An antibody Fv on a bacterial dehydratase-like protein: a residue-by-residue walk-through

The most distinctive residue of this site was an isoleucine, a greasy side chain exposed on a surface otherwise crowded with charge. Glutamates, arginines and a lysine lined the strands around it, so a binder here had to satisfy both oil and electricity. The target was a putative pterin-4-alpha-carbinolamine dehydratase from bacteria, possibly one domain of the full protein.

Target sequence: MELSEKKCISCEGAGSALADEEVEAMLMQIPGWEVSGIRIERTFRLSNFVEAMKLANQIAEIAEQENHHPDLHISWGKVRVELSTHSVGGLSENDFIVAAKINKIWDREEHEQAI

The binder was an antibody Fv, with a heavy chain (HC) and a light chain (LC), each numbered sequentially from its first residue.

Starting design: VH: DVQLQESGPSLVKPSQTLSLTCSVTGDPDIESPRSWIRKFPGNRLEYMGFVFFNGKAYYNPSLKSRISITRDTSKNQYYLDLNSVTTEDTATYYCANENLDYWGQGTLVTVSA VL: DIVLTQSPATLSVTPGNSVSLSCRASQSISDKLHWYQQKSHESPRLLIKYADELESGIPSRFSGSGSGTDFTLSINSVETEDFGMYFCQQDKERLPTFGGGTKLEIK

In silico complex, binder last:
């Protein structure tokens, strides 16, 4: 099952943070994301502030549906998205599930506008 | 607003354990990692380590055999223990939040015979 | 280990003039570089985050630039309250590191 098709698990799937090896394997499934500090992140570039806000709102919908919320840093033409799971002491599969869903939104819009 | 305050002894003898407490108020993100930093005489800053809400901690490799960072989430406090101190551990010790945008006032600890 | 090298170690300036402080990383840290001010007997104060983002409440005479390995903090028209120590800090890695600092002093 693709990461973007999975559902985030909260307290019921309680466990420890992913090992570094697991993080490396999961990063391969979410191109454009990188580990930075204790988080994974990706910066999206857009044509203006309105487009940045549009992406931020789409991300908010994913975050609410999954009950797993990134930190968003929004400026003119830019959205930086940061994901981590403080309760497990690092990164969890939930971080990668949300990242993959964000990638799917981003990739769909690029394909629709490529022509 | 987030507020952090260090407390503990100002004088520790060599070979003893330096123990400090950070009390946190006003942080709605109680699961945020908590950090310890120190500043040596001569204005050099050293990041010592941090602890997650679940107690998992990461330490500066230079301190790894001597340092322990723990937290008591029910008291909204976290702690620094530095074992086997020498005069080279004389510094001002700060607690800070994860992003290092909120710092405590700092507490000077002198290690002296 | 990522080493941050700040230069100059000391910078003397007459109030009203502008200055630039340098921080260089031993390897690329993208934009994960933050600037702090520390005055005597005070805790460090965050000025700039992510290389160029001014922290809320910091005067607009402060600005930051750079990415990768070379970063600059600029202070337009230095004021008397600006004298003190300035540190850069990276958090590209799990454990942050700090530069050695630049002392900004009155000429």

Structures and outcomes alike were computed, not measured: each verdict rests on how the interface scored in a predicted structure, and whether any design really binds is unknown.

The isoleucine was target Ile38. In the starting model, HC Phe50 and HC Phe52, both in CDR-H2, lay against it. Around them, HC Glu98 paired with target Arg39, LC Lys32 with target Glu41, LC Glu53 with target Arg80, and LC Arg94 with target Asp20. This design was the first baseline.

The first step put tryptophan in place of HC Phe50 and glycine in place of LC Glu93. The variant looked like a much worse predicted binder than the baseline, which was kept. Phe50 had rested on target Ile38, and Glu93, in CDR-L3, had only grazed target Gly37. The model settled on no trustworthy pose for the new pair, so the contacts cannot explain the result.

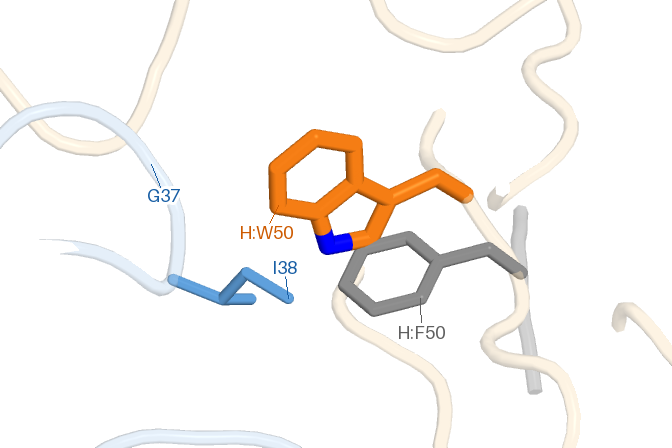
Tryptophan in place of HC Phe50, near target Gly37 and Ile38; the old side chain is gray, the new one orange and the target's residues blue. The close-ups each come from a single predicted structure, whose polar contacts are dashed; some don't hold up in repeat predictions, and the text doesn't count them.

The next step put arginine in place of HC Asn99, in CDR-H3, and again glycine in place of LC Glu93. Grafting the pair onto the baseline improved its predicted grip on the target, and both were carried forward. Asn99 had merely brushed target Arg39. Arg99 sat near that same positive charge but formed salt bridges with target Asp71 and Glu82, which probably outweighed the repulsion. Gly93 still only skimmed Gly37, and its share of the gain is unknown.

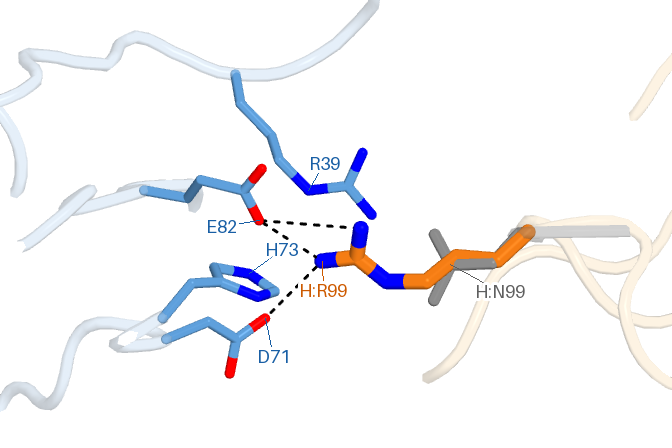
Arginine in place of HC Asn99, near target Arg39, Asp71, His73 and Glu82.

The third step put tyrosine in place of HC Phe52 and returned HC Arg99 to asparagine. Our model suggested that the pair strongly hindered recognition of the target, and the baseline stood. Phe52 had covered target Ile38, Gly89 and Gly90, while Arg99 had held its two acids. No reliable pose emerged, but asparagine carries no charge, so losing those salt bridges may have contributed.

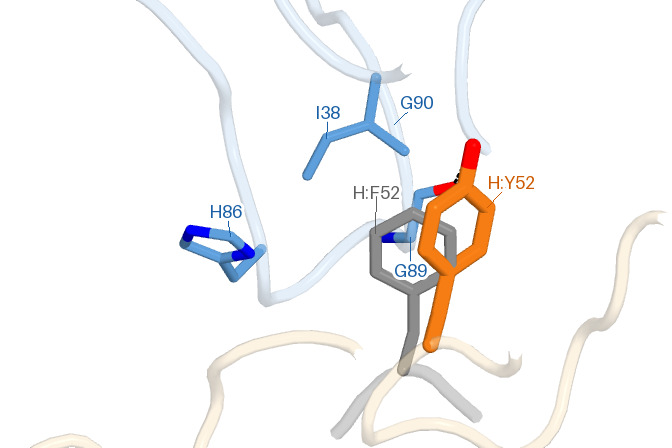
Tyrosine in place of HC Phe52, near target Ile38, His86, Gly89 and Gly90.

Step four put asparagine in place of HC Phe53 and histidine in place of HC Arg99. This variant looked like a much worse predicted binder than the baseline, which did not change. Phe53 had made only a light touch on target His86, and Asn53 made no lasting contact. His99 stacked against target Arg39 but lost the salt bridges with Asp71 and Glu82, perhaps because histidine is shorter and usually uncharged.

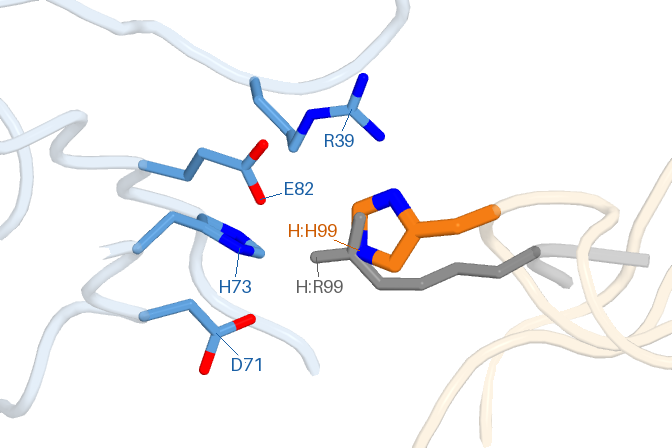
Histidine in place of HC Arg99, near target Arg39, Asp71, His73 and Glu82.

Step five put tyrosine in place of HC Phe52 and glycine in place of HC Asn54. Grafting these onto the baseline loosened its predicted grip on the target, and neither was kept. Tyr52 still covered target Ile38 and Gly89, though no longer Gly90. The side chain of Asn54 had hydrogen-bonded to the backbone of target Val88; glycine has no side chain to do so, a likely part of the loss. HC Arg99 also let go of target Asp71.

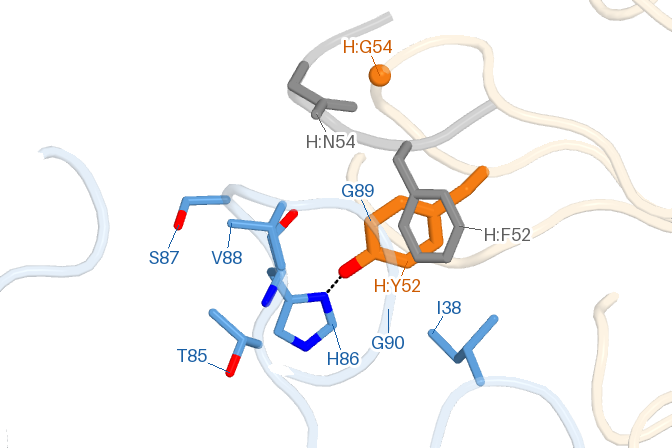
Tyrosine in place of HC Phe52 and glycine in place of HC Asn54, near target Ile38, Thr85, His86, Ser87, Val88, Gly89 and Gly90.

Step six put threonine in place of HC Pro33, in CDR-H1, and lysine in place of HC Arg99. Our model suggested that the pair hindered recognition of the target, so the baseline stayed. Pro33 had rested on target His86, whereas Thr33 just reached Ile38. Lys99 kept the salt bridge with target Glu82 but not the one with Asp71. Keeping the charge but only one of its two partners may have weakened the interface.

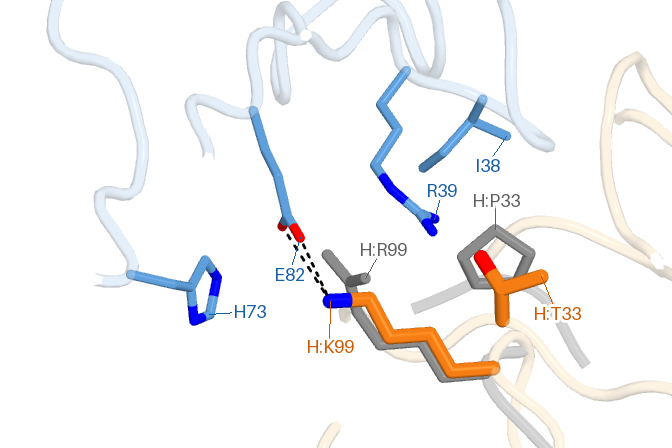
Lysine in place of HC Arg99 and threonine in place of HC Pro33, with the old binder laid onto the new pose, near target Ile38, Arg39, His73 and Glu82.

Step seven put serine in place of HC Phe52 and lysine in place of LC Pro96, in CDR-L3. The variant looked like a better predicted binder than the baseline, and became the new one. Ser52 touched target Ile38 and Gly89 only lightly, and residue 96 made no lasting contact before or after. The pose shifted: HC Pro33 now covered Ile38, HC Phe50 reached Gly37, and LC Ser30 hydrogen-bonded to target Glu34. The smaller serine may have given its neighbors room.

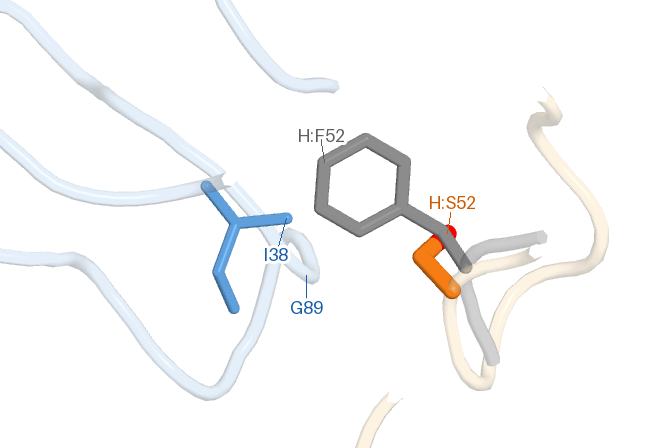
Serine in place of HC Phe52, with the old binder laid onto the new pose, near target Ile38 and Gly89.

Step eight put aspartate in place of HC Ser52 and lysine in place of LC Arg94, in CDR-L3. Grafting them onto the baseline greatly loosened its predicted grip on the target, and both were dropped. Asp52 made the same light touches as serine. Arg94 had paired with target Asp20, lain along Val35 and hydrogen-bonded to the backbone of Gly37; Lys94 kept only the salt bridge. Lysine has fewer hydrogen-bonding groups, which may be why it did not replace arginine fully.

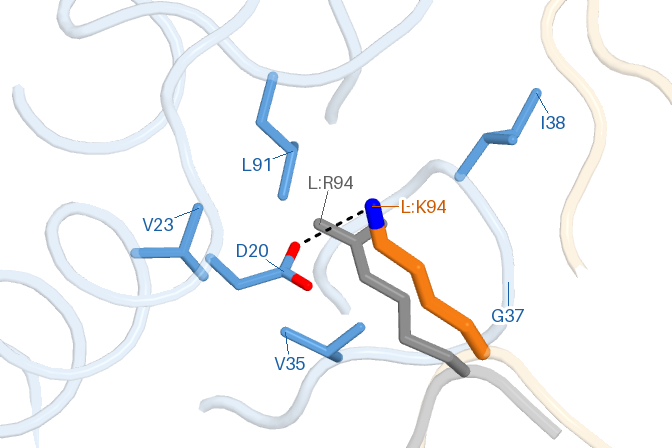
Lysine in place of LC Arg94, near target Asp20, Val23, Val35, Gly37, Ile38 and Leu91.

Step nine put tryptophan in place of HC Phe50 and leucine in place of HC Phe53. Our model suggested that the pair enhanced recognition of the target, and both were carried forward. Trp50 covered target Gly37 and Ile38 just as phenylalanine had, while Leu53 gave up a contact with Gly89. Elsewhere, HC Lys56 gained a salt bridge with target Asp20, HC Tyr58 settled on the same aspartate, and LC Asp91 paired with target Arg39. These added contacts may account for the gain. Trp50 had fared badly in the first step, but there it sat beside Phe52 rather than Ser52.

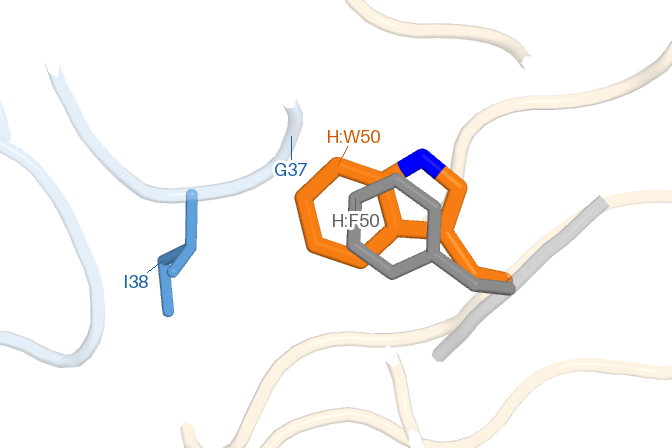
Tryptophan in place of HC Phe50, near target Gly37 and Ile38.

Step ten put tyrosine in place of HC Ser52 and asparagine in place of HC Arg99. The variant looked like a much worse predicted binder than the baseline, which was retained. Tyr52 covered target Ile38 and Gly89 more fully, yet HC Asn54 lost Val88 and HC Lys56 lost its salt bridge with Asp20. Asn99 hydrogen-bonded to target Arg39 but gave up Glu82. The bulkier tyrosine may have disturbed its neighbors.

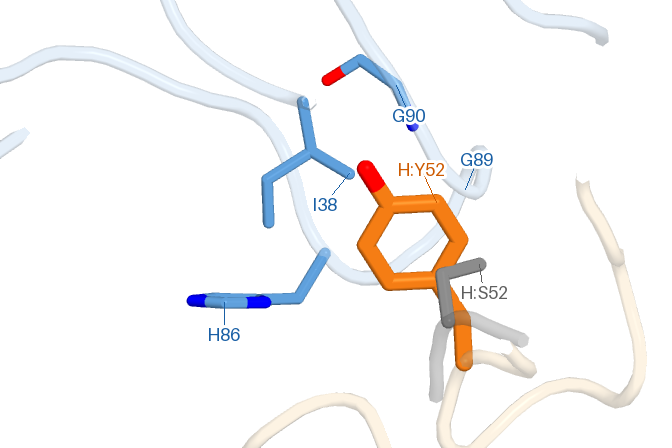
Tyrosine in place of HC Ser52, with the old binder laid onto the new pose, near target Ile38, His86, Gly89 and Gly90.

Step eleven put lysine in place of HC Pro33 and asparagine in place of HC Arg99. Grafting this pair onto the baseline greatly loosened its predicted grip on the target, and the baseline stood. Pro33 had covered target Ile38, and Arg99 had paired with Glu82. No dependable pose was found, though a charged lysine would be a poor match for a greasy isoleucine.

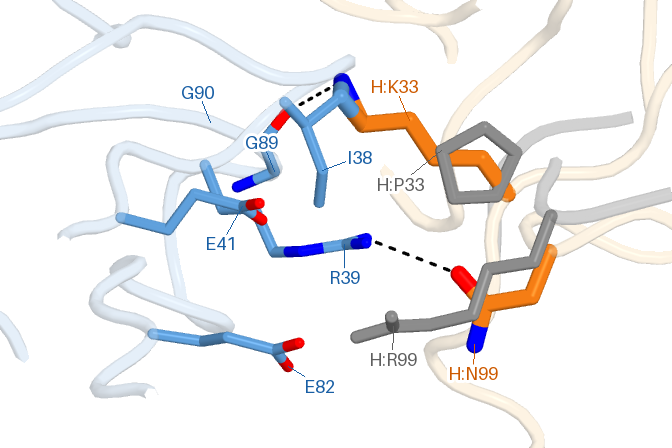
Asparagine in place of HC Arg99 and lysine in place of HC Pro33, near target Ile38, Arg39, Glu41, Glu82, Gly89 and Gly90.

Step twelve put histidine in place of LC Tyr50 and leucine in place of LC Glu53, both in CDR-L2. Our model suggested that the pair hindered recognition of the target, and neither was kept. Tyr50 had hydrogen-bonded to target Glu41 and lain against Glu41 and Arg80; His50 kept only Arg80. Glu53 had bridged target Lys78 and Arg80, which uncharged leucine could not do, a plausible cause of the loss.

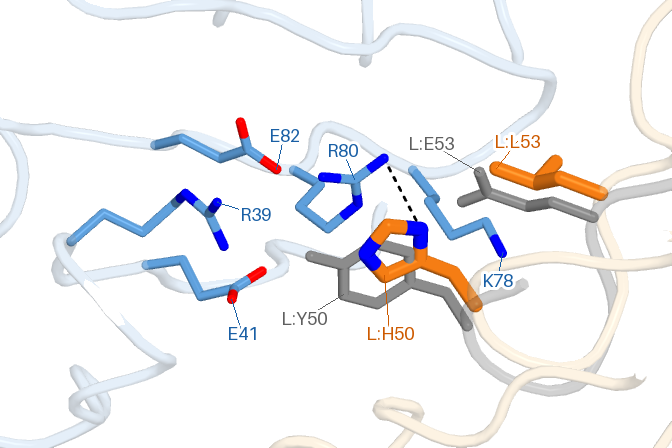
Histidine in place of LC Tyr50 and leucine in place of LC Glu53, near target Arg39, Glu41, Lys78, Arg80 and Glu82.

Step thirteen put arginine in place of LC Tyr50 and histidine in place of LC Asp91, in CDR-L3. The variant looked like a much worse predicted binder than the baseline, which remained. Arg50 paired with target Glu41 but crowded the like-charged Arg80. His91 kept the backbone hydrogen bond to target Ser36 but lost the salt bridge with Arg39. The pose also shifted, costing HC Lys56 its pairing with Asp20. Less favorable charge matching may be to blame.

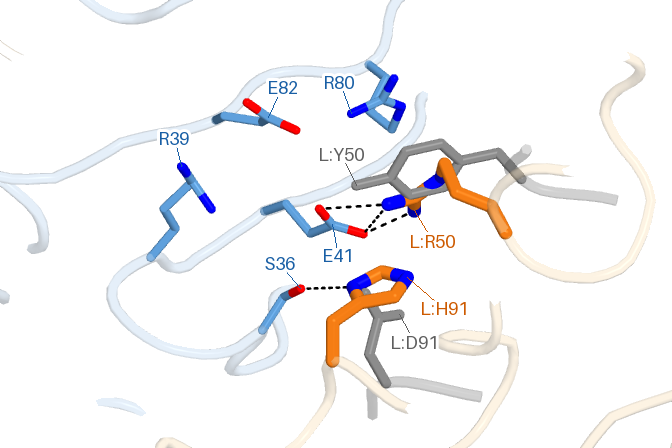
Arginine in place of LC Tyr50 and histidine in place of LC Asp91, near target Ser36, Arg39, Glu41, Arg80 and Glu82.

Step fourteen put leucine in place of LC Tyr50 and asparagine in place of LC Arg94. Grafting the two onto the baseline greatly loosened its predicted grip on the target, and both were discarded. Leu50 only grazed target Arg80 and lost Glu41, while Asn94 held nothing. HC Tyr58 also came away from target Asp20. Both replacements lacked the polar or charged groups that had served there, or the length to use them, which probably hurt.

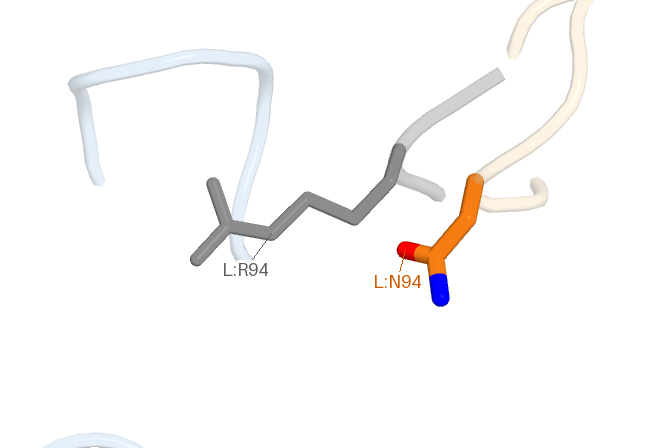
Asparagine in place of LC Arg94, with the old binder laid onto the new pose; no target residue is close enough to be drawn.

Step fifteen put asparagine in place of HC Arg99 and lysine in place of LC Arg94. Our model suggested that the pair strongly hindered recognition of the target, leaving the baseline in place. Asn99 hydrogen-bonded to target Arg39 but lost Glu82. Lys94 this time kept Val35 and the backbone of Gly37 but lost Asp20. Two salt bridges with target acids had gone, a likely contributor.

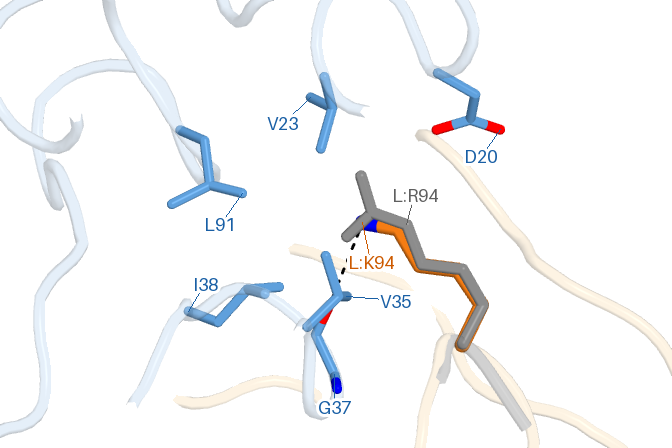
Lysine in place of LC Arg94, near target Asp20, Val23, Val35, Gly37, Ile38 and Leu91.

Step sixteen put glutamate in place of LC Ser30, in CDR-L1, and lysine in place of LC Asp91. The variant looked like a much worse predicted binder than the baseline, which was kept. Ser30 had hydrogen-bonded to target Glu34; Glu30 set a second negative charge beside it. Lys91 likewise faced target Arg39, though it gained a salt bridge with Glu41. Repulsion at both places probably contributed.

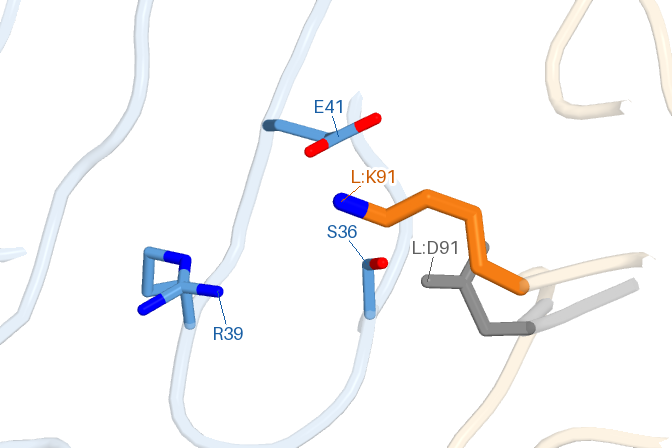
Lysine in place of LC Asp91, near target Ser36, Arg39 and Glu41.

Step seventeen put arginine in place of HC Tyr58, in CDR-H2, and aspartate in place of LC Glu53. Grafting them onto the baseline loosened its predicted grip on the target, and neither was carried forward. Arg58 exchanged tyrosine's hydrogen bond and packing for a salt bridge with target Asp20, but HC Lys56 lost its own. Asp53 kept the charge yet held neither Lys78 nor Arg80, perhaps because its side chain is shorter.

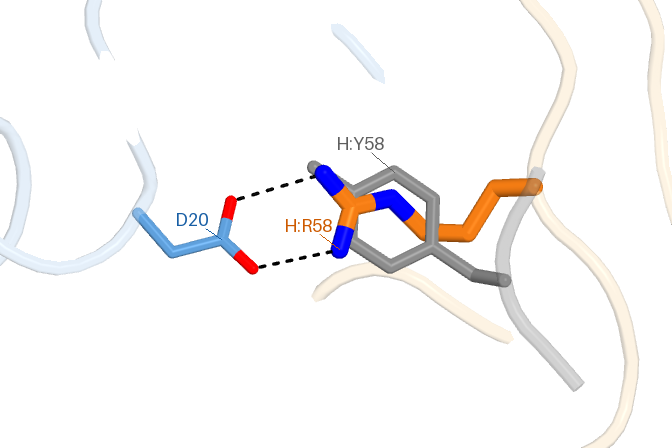
Arginine in place of HC Tyr58, near target Asp20.

The best design was therefore the one from step nine, predicted to be far better than the start.

Final design: VH: DVQLQESGPSLVKPSQTLSLTCSVTGDPDIESPRSWIRKFPGNRLEYMGWVSLNGKAYYNPSLKSRISITRDTSKNQYYLDLNSVTTEDTATYYCANERLDYWGQGTLVTVSA VL: DIVLTQSPATLSVTPGNSVSLSCRASQSISDKLHWYQQKSHESPRLLIKYADELESGIPSRFSGSGSGTDFTLSINSVETEDFGMYFCQQDKGRLKTFGGGTKLEIK

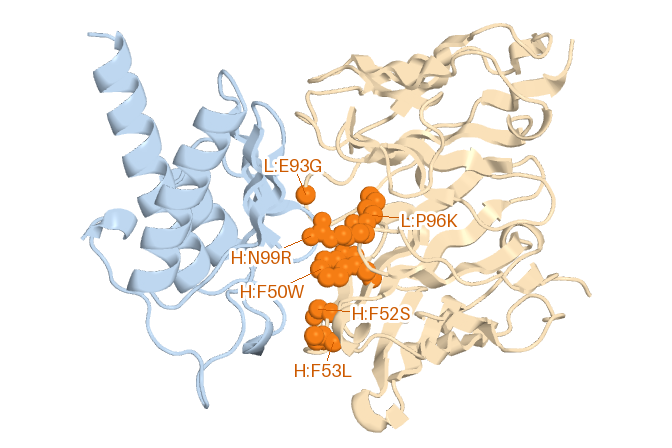
The whole final complex, with the target pale blue, the binder pale orange and the side chains that differ from the start as orange spheres.

What the predictions favor is a small greasy center ringed by matched charges. Every step changed two residues, so these lessons belong to pairs, not to proven single effects. At target Ile38 and Gly37, they favor HC Pro33 and a broad aromatic at HC 50, with tryptophan accepted once HC 52 was serine. At HC 52, small serine did better than phenylalanine, and neither tyrosine nor aspartate helped. HC Asn54 is worth keeping for the backbone of Val88.

Around that center, the target's acids want positive or hydrogen-bonding partners: HC Arg99 for Glu82, HC Lys56, HC Tyr58 and LC Arg94 for Asp20, LC Ser30 for Glu34, and LC Lys32 for Glu34 and Glu41. Lysine was not an adequate stand-in for arginine at HC 99 or LC 94 in the pairs tried. The target's basic residues want acids: LC Asp91 and HC Glu98 for Arg39, and LC Glu53, at its full length, for Lys78 and Arg80. LC Tyr50 spans Glu41 and Arg80, and no replacement tried there helped. The things to avoid are bulk at HC 52, uncharged or shortened side chains where a salt bridge is needed, and a charge set against its own kind without a strong partner nearby.